User: I'd like to learn what makes a nanobody suit a DUF177 domain-containing protein from Eubacteriales. These are the sequences, each numbered sequentially along its chain.
Target: MTGCIELIEIDVSRLKNNSGEIKKLNIAVDMPPVLSEVEKIEFDGPVKLDLVLTNVNNTIVVEGDISAKLRLACGNCLDSFTFPVQAEFSETYYNEGREGIEPGEFYTPYNGDKLDLTPEVIKSIFVALPMRVVCRQDCKGLCPTCGRNRNRENCDCAPETIDPRLEMLKKLLPKD
Starting nanobody: EVQLVESGGGLVQAGGSLRLSCVASGITVSNDLLAWYRQPPGNERDWVATIWGKRINYADSVKGRFTVSRDNAKNTLYLQMNSLEPEDTATYYCWDFEYPIWGQGTLVTVSS

Backbone model:
């Protein structure tokens, strides 16, 4: 369970033993950064969970919404900015120690009286991220010559001249 | 030991099809967030597709041509690639978010 921190543990001792019972959660949790080789997820403030847990046929169905603010780098100018994320949460948990349960293809195992939602919350946020984010719609980006952020500074660089090597490279790159 | 091993790459003509496999060992991929990435020669690794449970997403460049699937009994992730174009030439990697871990890659070359 490398890199998994149990931040969102819910006591389900009553819920798991009472078919049809509902537990509502409206909580806010401070989450540490989630590091991956493809994406760094840093939170700007707490992650807010508005969830309903329901005991259905000896499983716990958890559904609701996640609200978070992420610190991201702009895809155009690379400046750090805050990006709001709204993500749906929908997971079904089954107790591994309970006989007679045939888990569905996508059921998540749990054991004991505590249900750890942390991995699925993180994954729900990750899949809700757009492939590329920009700080604002009219972001001017970086000067291709000097690397200055054109949203904050002007530079004396000439208008982009056609460099034969750069034009050749553009022909080799996939289109955005 | 946790490991992802891609296979099924090779040389194929434009318009052709190829199926890649990613076999996991030391882990169970049934509910993992899994992805395919590709690295064209001399370029950065690009996202291709993600699968988590019933949620499947594709890059616009491959949508309609590529299909991701998973066989939990074989602990294997698949990428079915149809209508291949020379621009699809790349080393293809599978990736598991949970650990995280990369496979070693399988080369796909699409000729004109």
């Amino acid at each position: 369970m490398t890199g998994c921190i149990e931040l969102i543990e819910i006591d389900v001792s009553r819920l798991k033993n009472n078919s049809g019972e509902i537990k509502k959660l409206n909580i806010a949790v401070d989450m540490p950064p989630v590091l991956s080789e493809v994406e760094k997820i840093e939170f700007d403030g707490p992650v807010k969970l508005d969830l309903v847990l329901t005991n259905v046929n000896n499983t716990i169905v958890v559904e609701g919404d996640i609200s978070a603010k992420l610190r991201l780098a702009c895809g155009n100018c690379l400046d750090s900015f805050t990006f709001p994320v709204q993500a749906e949460f929908s997971e079904t948990y089954y107790n591994e120690g309970r006989e007679g349960i045939e888990p569905g293809e996508f059921y998540t195992p749990y054991n004991g009286d505590k249900l750890d939602l942390t991995p699925e919350v993180i994954k729900s946020i990750f899949v809700a991220l757009p492939m590329r984010v920009v700080c604002r719609q009219d972001c001017k980006g970086l000067c291709p010559t000097c690397g200055r952020n054109r949203n904050r500074e002007n530079c004396d660089c000439a208008p982009e001249t056609i460099d034969p090597r750069l034009e050749m490279l553009k022909k080799l790159l996939p289109k955005d | 030991e946790v490991q992802l091993v891609e296979s099924g790459g090779g040389l194929v003509q434009a318009g052709g099809s190829l199926r890649l496999s990613c076999v996991a060992s030391g882990i169970t991929v049934s509910n993992d967030l899994l992805a395919w990435y590709r690295q064209p020669p001399g370029n950065e690794r690009d996202w291709v597709a993600t699968i988590w449970g019933k949620r499947i997403n594709y890059a616009d460049s491959v949508k309609g041509r590529f299909t991701v699937s998973r066989d939990n009994a074989k602990n294997t992730l698949y990428l079915q690639m149809n209508s291949l174009e020379p621009e699809d030439t790349a080393t293809y990697y599978c990736w598991d978010f949970e650990y995280p871990i990369w496979g070693q890659g399988t080369l796909v070359t699409v000729s004109s």
How does the starting design sit?

Model: Mostly against a target helix, with loops and a strand around it. All of this, structures and binding effects alike, is computed and would need experiments to confirm it. On the binder, Leu33, Trp52 and Phe97 lie over the target's Lys123, with Phe126 or Val127 close to each. Binder Glu98 forms a salt bridge with Lys123. At the edges, binder Lys54 rests on the target's Phe106, Arg55 hydrogen-bonds to the backbone of Glu88, and Trp95 and Tyr37 meet Val38. This design is our first reference.

User: Take Phe97Thr/Tyr99Phe, both in CDR3. What do those residues do, and what happens?

Model: Phe97 covers the target's Ile122, Lys123 and Phe126, while Tyr99 only grazes Thr2. With both substitutions, the modelled interaction gets much weaker, and the reference stays. The model no longer places the binder confidently, so there are no new contacts to read. Threonine is smaller and not aromatic, which probably leaves the greasy patch poorly covered, though the pair isn't separated.

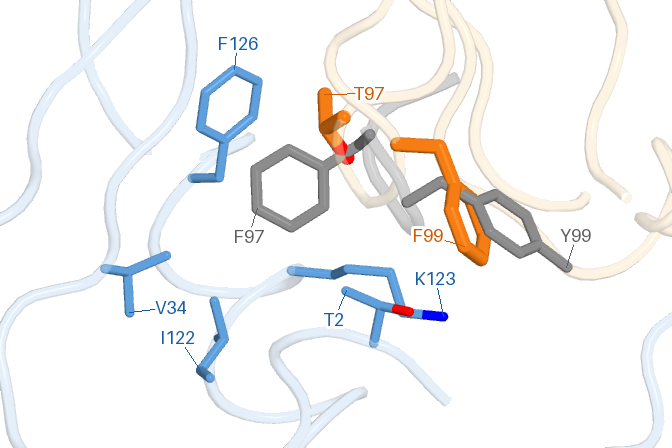
Phe97Thr/Tyr99Phe laid onto the earlier pose, with old side chains gray, new ones orange and target residues, including Ile122, Lys123 and Phe126, blue. Only one of the repeated predictions is pictured each time, with dashes for its possible hydrogen bonds; the text counts only contacts that most of the models share.

User: Next is Asn31Arg/Glu98Asp, in CDR1 and CDR3. What is at stake?

Model: Asn31 touches the target's Phe106 and hydrogen-bonds to the backbone of Phe106 and Tyr107. Glu98 holds the salt bridge to Lys123. This version is predicted to bind more tightly, so both substitutions carry forward in a new reference. Arg31 now lies against the target's Pro109, and Asp98 keeps the salt bridge. Retaining the negative charge beside Lys123 likely matters, but the step can't say which substitution brings the gain.

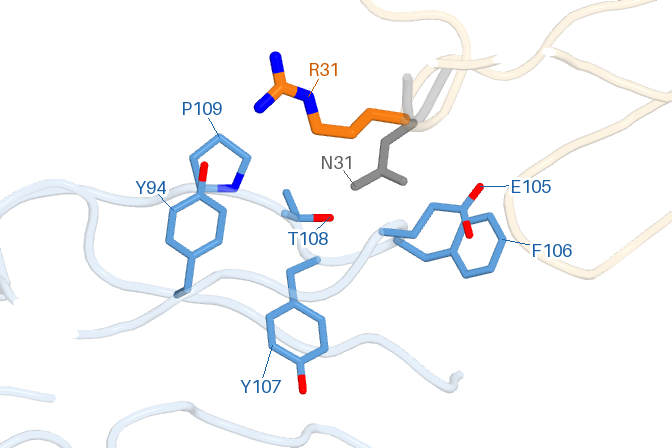
Asn31Arg near the target's Phe106, Tyr107 and Pro109.

User: On that reference, consider Leu33Ile/Arg55Tyr. The first looks like a very small change.

Model: It is small on paper. Leu33 sits on the target's Lys123, Phe126 and Val127, and Arg55 hydrogen-bonds to the backbone of Glu88. The pair comes out far behind in the prediction, and the reference is kept. No reliable pose remains. Tyrosine lacks arginine's positive charge, a plausible loss beside the target's acidic Glu88 and Glu91, but the isoleucine could contribute too.

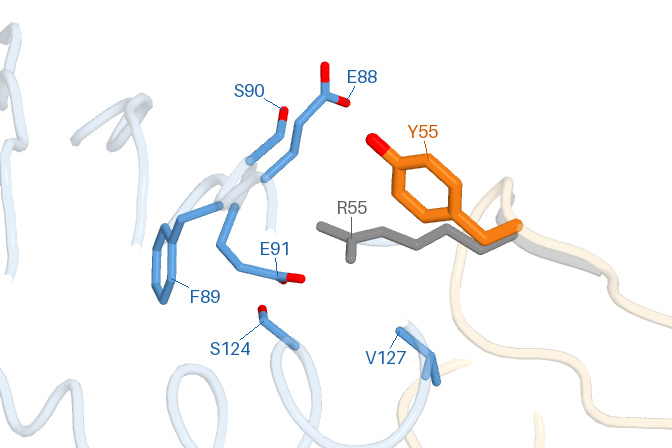
Arg55Tyr laid onto the earlier pose, near the target's Glu88, Glu91 and Ser124.

User: And Trp52Leu/Lys54Arg/Pro100Asn?

Model: Trp52 spreads over the target's Glu91, Glu120, Lys123, Ser124 and Val127. Lys54 lies on Phe106, and Pro100 has no steady contact. The triple is predicted to bind more weakly, so it is dropped. Leu52 keeps only Lys123 and Val127. Arg54 stays on Phe106, Asn100 gains contact with Ser36 and a hydrogen bond to the backbone of Glu37, and Arg31 picks up Phe106 and Tyr107. Those gains evidently don't compensate; leucine's smaller side chain may simply cover too little.

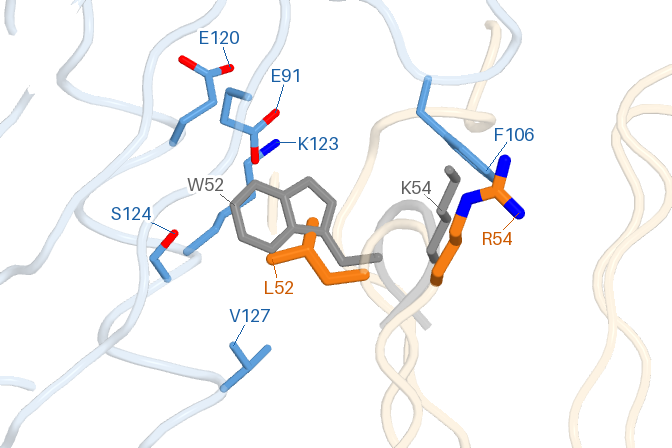
Trp52Leu and Lys54Arg, near the target's Phe106, Lys123 and Val127.

User: What about Arg55Ser/Asp98Asn?

Model: Arg55 is hydrogen-bonded to the backbone of the target's Glu88, and Asp98 is salt-bridged to Lys123. Here the modelled interaction gets much weaker, leaving the reference unchanged, and the binder has no dependable placement. Both substitutions remove a charge, and asparagine can't form the salt bridge with Lys123. That fits the result without dividing the blame.

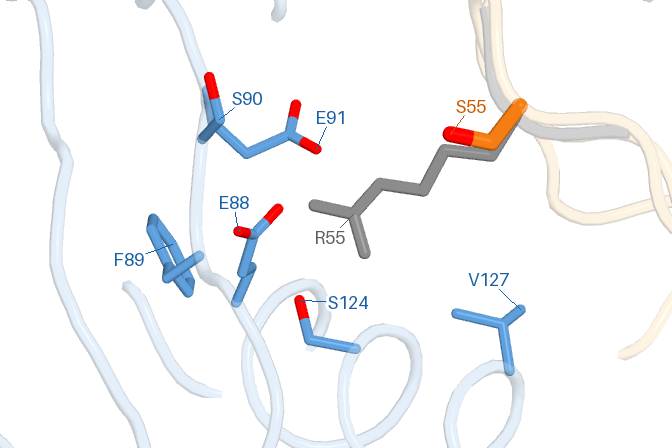
Arg55Ser laid onto the earlier pose, near the target's Glu88, Glu91 and Ser124.

User: Now three in CDR2: Thr50Met/Trp52Arg/Lys54Ile.

Model: Thr50 lightly meets the target's Val127, Trp52 has its broad contact around Lys123, and Lys54 lies on Phe106. Together they are predicted to bind far more weakly, and none is kept. The pose is lost as well. Arginine at 52 gives up the aromatic surface and puts a positive charge near Lys123, a likely problem, although acidic residues are also nearby and the other two changes may add to it.

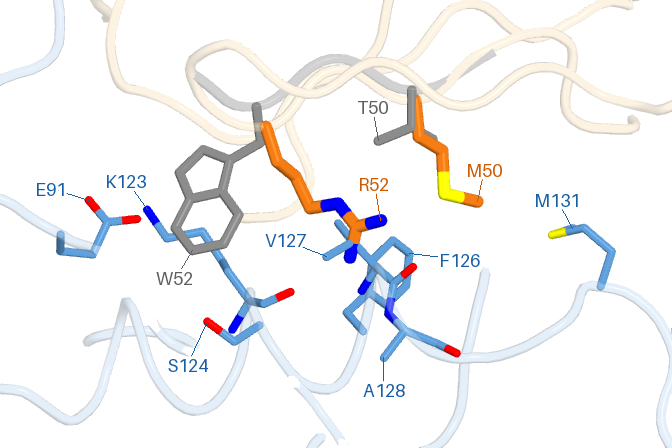
Trp52Arg and Thr50Met laid onto the earlier pose, near the target's Glu91, Lys123 and Val127.

User: Suppose position 52 stays aromatic: Ser30Arg/Trp52Phe.

Model: Ser30 hydrogen-bonds to the backbone of the target's Glu105, and Trp52 still has its wide footprint. The double comes out behind in the prediction, so the reference stands. Arg30 hydrogen-bonds to Thr108, but Phe52 reaches only Lys123, Ser124 and Val127. Binder Asp32 now sits close to the target's Glu91 and Glu120, and Asn72 loses its hydrogen bond to Glu105. Like charges drawing near each other may explain part of the loss.

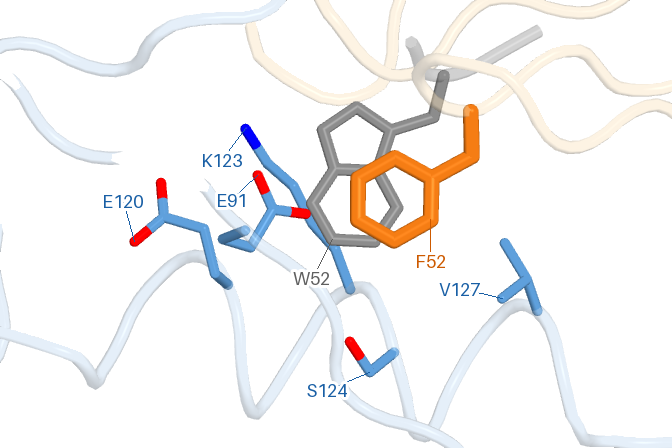
Trp52Phe near the target's Glu91, Glu120 and Lys123.

User: Ser30Arg comes up again with different partners: Ser30Arg/Lys54Arg/Pro100Gly.

Model: The old contacts are Ser30 with the backbone of Glu105 and Lys54 with Phe106; Pro100 has nothing steady. This time the modelled interaction gets stronger, and all three substitutions join the reference. Yet Arg30 only brushes the target's Glu105, Arg54 stays on Phe106, and Gly100 just reaches Glu37. These contacts don't explain the gain, and no single substitution can claim it.

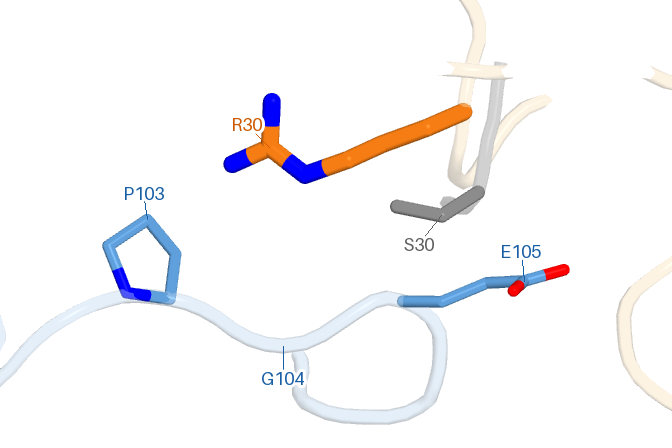
Ser30Arg near the target's Pro103, Gly104 and Glu105.

User: With those in place, how does Phe97Asp/Asp98Asn/Tyr99Phe do?

Model: Phe97 covers the target's Ile122, Lys123 and Phe126, Asp98 pairs with Lys123, and Tyr99 now touches Met1. The triple is predicted to bind much more weakly, with no trustworthy pose, and is set aside. Aspartate is a poor match for the greasy Ile122 and Phe126, and asparagine gives up the charge at 98. Either could hurt; they aren't tested apart.

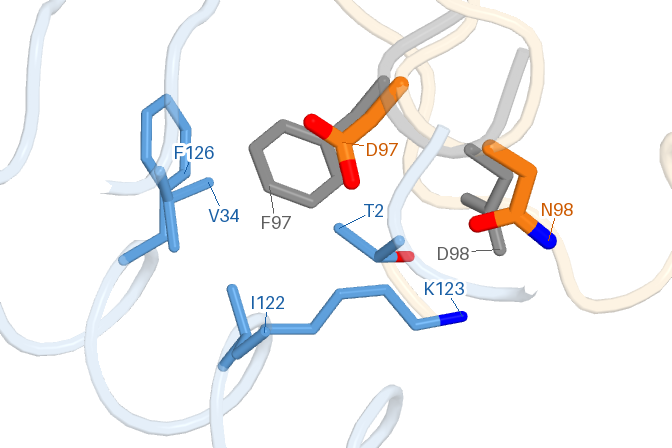
Phe97Asp/Asp98Asn laid onto the earlier pose, near the target's Ile122, Lys123 and Phe126.

User: A milder change at 97, then: Trp95Leu/Phe97Tyr.

Model: Trp95 lies on the target's Val38 and Phe126, beside Phe97's patch. The pair falls behind in the prediction, and the reference remains. Leu95 meets only Glu37, while Tyr97 keeps Lys123 and Phe126, gains Ser36 and loses Ile122. Leucine's smaller surface is a reasonable suspect, with tyrosine's added polarity a possible second one.

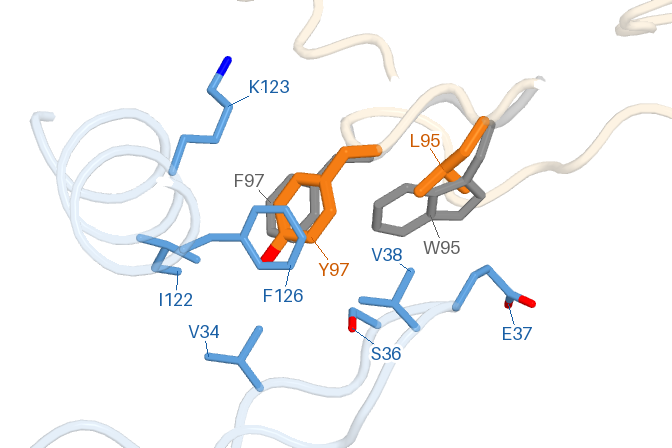
Phe97Tyr/Trp95Leu near the target's Val38, Ile122 and Phe126.

User: Returning to CDR1, what of Arg31Ile/Leu33Asp?

Model: Arg31 rests on the target's Pro109, and Leu33 on Lys123, Phe126 and Val127. The modelled interaction becomes much weaker, so neither substitution is retained, and the pose can't be relied on. A charged aspartate probably sits badly against Phe126 and Val127, but losing Arg31 may matter too.

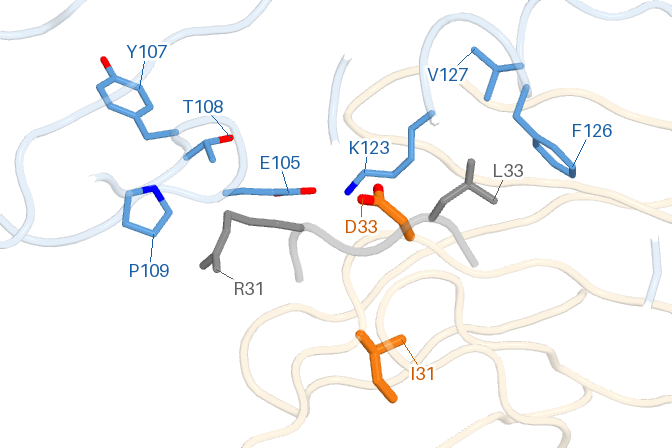
Leu33Asp/Arg31Ile laid onto the earlier pose, near the target's Pro109, Phe126 and Val127.

User: And Arg30Tyr/Arg54Gln/Asp98Thr?

Model: Arg30 brushes the target's Glu105, Arg54 lies on Phe106, and Asp98 holds Lys123. This version is predicted to bind more weakly, and the reference is unchanged. Tyr30 settles on Glu105, Gln54 stays on Phe106, and binder Arg70 joins it there. Thr98, however, hardly meets Lys123. Losing that salt bridge is the likeliest cost, as threonine carries no charge.

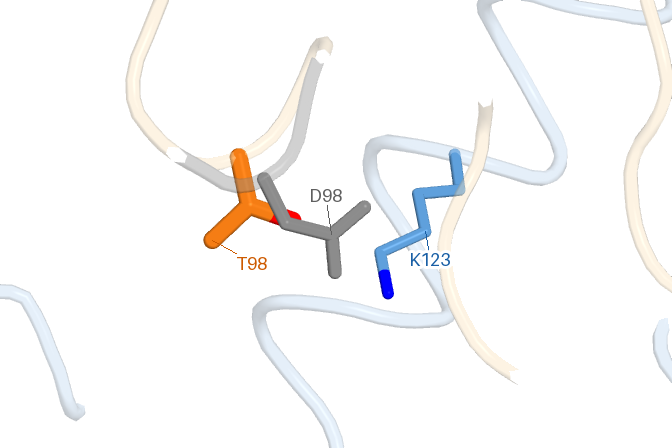
Asp98Thr beside the target's Lys123.

User: Leu33Asp also appears with another partner: Leu33Asp/Gly53Glu.

Model: Leu33 has its usual place on Lys123, Phe126 and Val127, and Gly53 lightly touches Phe106. The double lands far behind in the prediction, without a confident placement, and isn't carried forward. Again a charge replaces a greasy side chain at 33. The new glutamate also adds negative charge to a region where the target has acidic residues, so the cause stays shared.

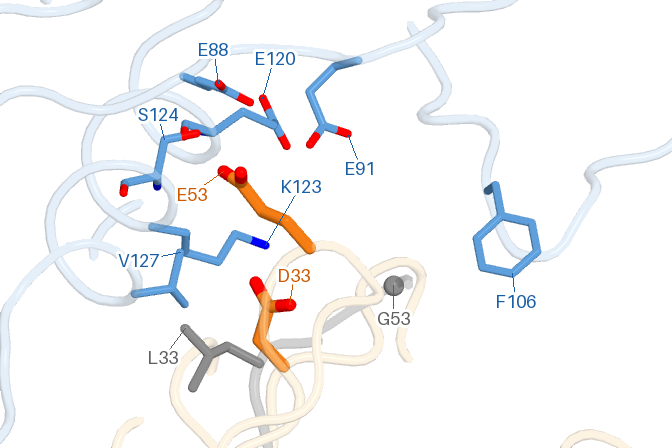
Leu33Asp/Gly53Glu laid onto the earlier pose, near the target's Glu91, Phe106 and Phe126.

User: Could aromatics help at the edges, as in Arg54Trp/Asp98Phe?

Model: Arg54 lies on the target's Phe106, and Asp98 is salt-bridged to Lys123. With both replaced, the binder is predicted to hold on far more weakly, and the reference stays. No firm pose survives. Phenylalanine can't replace the negative charge facing Lys123, a probable part of the loss; the tryptophan's share is unknown.

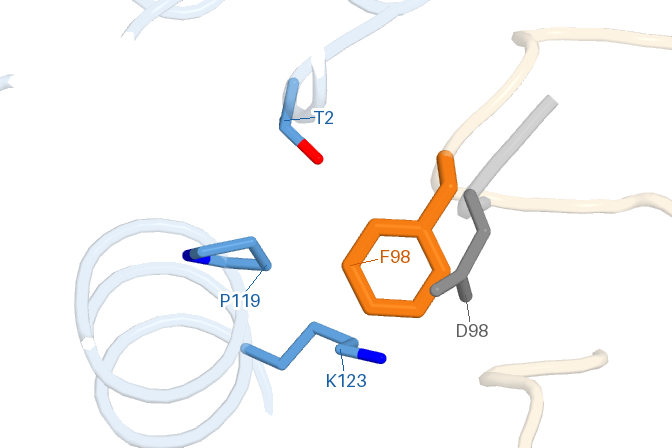
Asp98Phe laid onto the earlier pose, near the target's Thr2, Pro119 and Lys123.

User: Next, Leu33Asn/Thr50Ile/Arg54Lys.

Model: Leu33 sits on Lys123, Phe126 and Val127, Thr50 just reaches Val127, and Arg54 covers Phe106. The modelled interaction gets much weaker, the placement is uncertain, and all three are discarded. Asparagine is polar where the target offers Phe126 and Val127, which may be the main trouble, though the step doesn't isolate it.

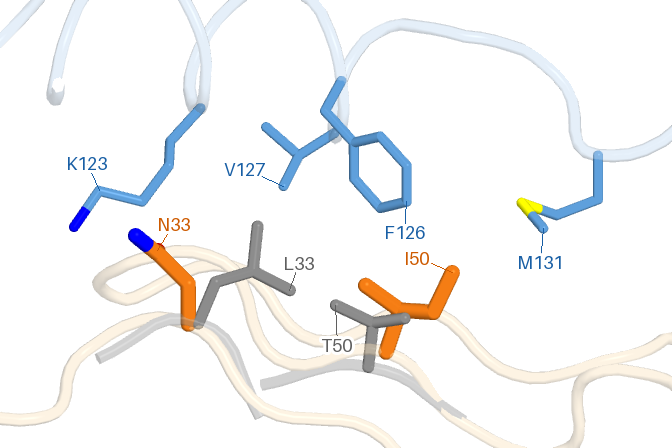
Leu33Asn/Thr50Ile laid onto the earlier pose, near the target's Phe126, Val127 and Met131.

User: Phenylalanine at 52 returns in Trp52Phe/Ile56Thr. What does it replace here?

Model: Trp52 touches the target's Glu91, Glu120, Lys123, Ser124 and Val127, while Ile56 has no steady contact. The pair comes out ahead in the prediction, and both substitutions enter the reference. Phe52 now keeps every one of those contacts, unlike in the earlier step. Thr56 brushes Val127, Thr50 meets it more fully, Trp47 gains Pro130, and Arg30 hydrogen-bonds to the backbone of Tyr107. Phenylalanine seems able to do tryptophan's job here, but its effect depends on the surroundings.

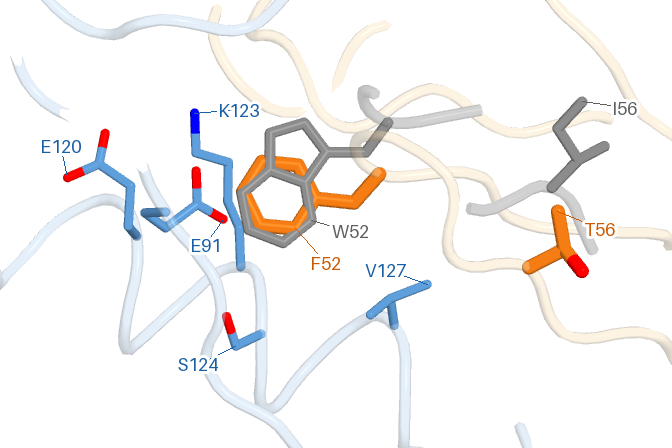
Trp52Phe/Ile56Thr near the target's Glu91, Lys123 and Val127.

User: Then there's Thr50Tyr/Gly53Leu/Phe97Trp, all toward larger side chains.

Model: Thr50 lies on the target's Val127, Gly53 grazes Phe106, and Phe97 touches Met1, Ser36, Ile122 and Lys123. The triple is predicted to bind much more weakly, so the reference holds. Tyr50 moves to Phe126, Leu53 covers Phe106, and Trp97 gains Phe126 but loses Met1 and Ser36. Nearby, Leu33 loses Val127, Trp47 loses Pro130 and Phe52 loses Glu91. The extra bulk may disturb its neighbours, though which substitution does so is unclear.

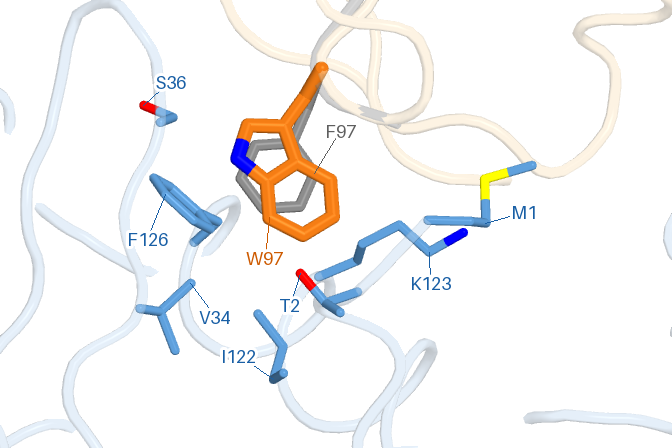
Phe97Trp near the target's Met1, Ser36, Ile122 and Phe126.

User: So which design comes out best overall, and what should I take from it?

Model: The best is the reference from Trp52Phe/Ile56Thr, which also carries Ser30Arg, Asn31Arg, Lys54Arg, Glu98Asp and Pro100Gly. It is predicted to bind far more tightly than the starting design.
Best design: EVQLVESGGGLVQAGGSLRLSCVASGITVRRDLLAWYRQPPGNERDWVATIFGRRTNYADSVKGRFTVSRDNAKNTLYLQMNSLEPEDTATYYCWDFDYGIWGQGTLVTVSS

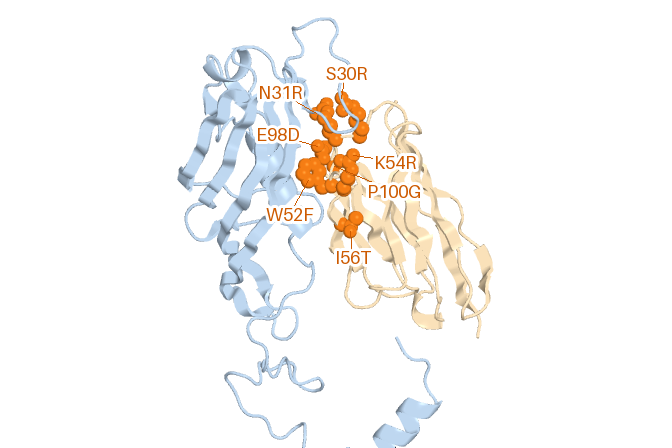
The whole final complex, with the target pale blue, the binder pale orange and the side chains that differ from the start shown as orange spheres.

User: What does this target want from a binder?

Model: The predictions favor a greasy centre framed by well-placed charges. Over the target's Ile122, Lys123, Phe126 and Val127, they favor leucine at binder position 33 and phenylalanine at 97; every replacement tried there loses, though always alongside other changes. Position 52 wants a broad aromatic: tryptophan and phenylalanine both appear in strong designs, while leucine and arginine appear only in weaker ones. Tryptophan at 95 also looks worth keeping.

At 98, keep an acid to pair with the target's Lys123. Asparagine, threonine and phenylalanine all lose there, again in combinations. Arginine at 55 suits the acidic edge around Glu88 and Glu91, and arginine at 54 suits Phe106. Arginines at 30 and 31 belong to the best design, but their separate value is unproven.

Avoid polar or acidic side chains at 33 and 97, loss of the negative charge at 98, and, more tentatively, bulk at 50 and 53.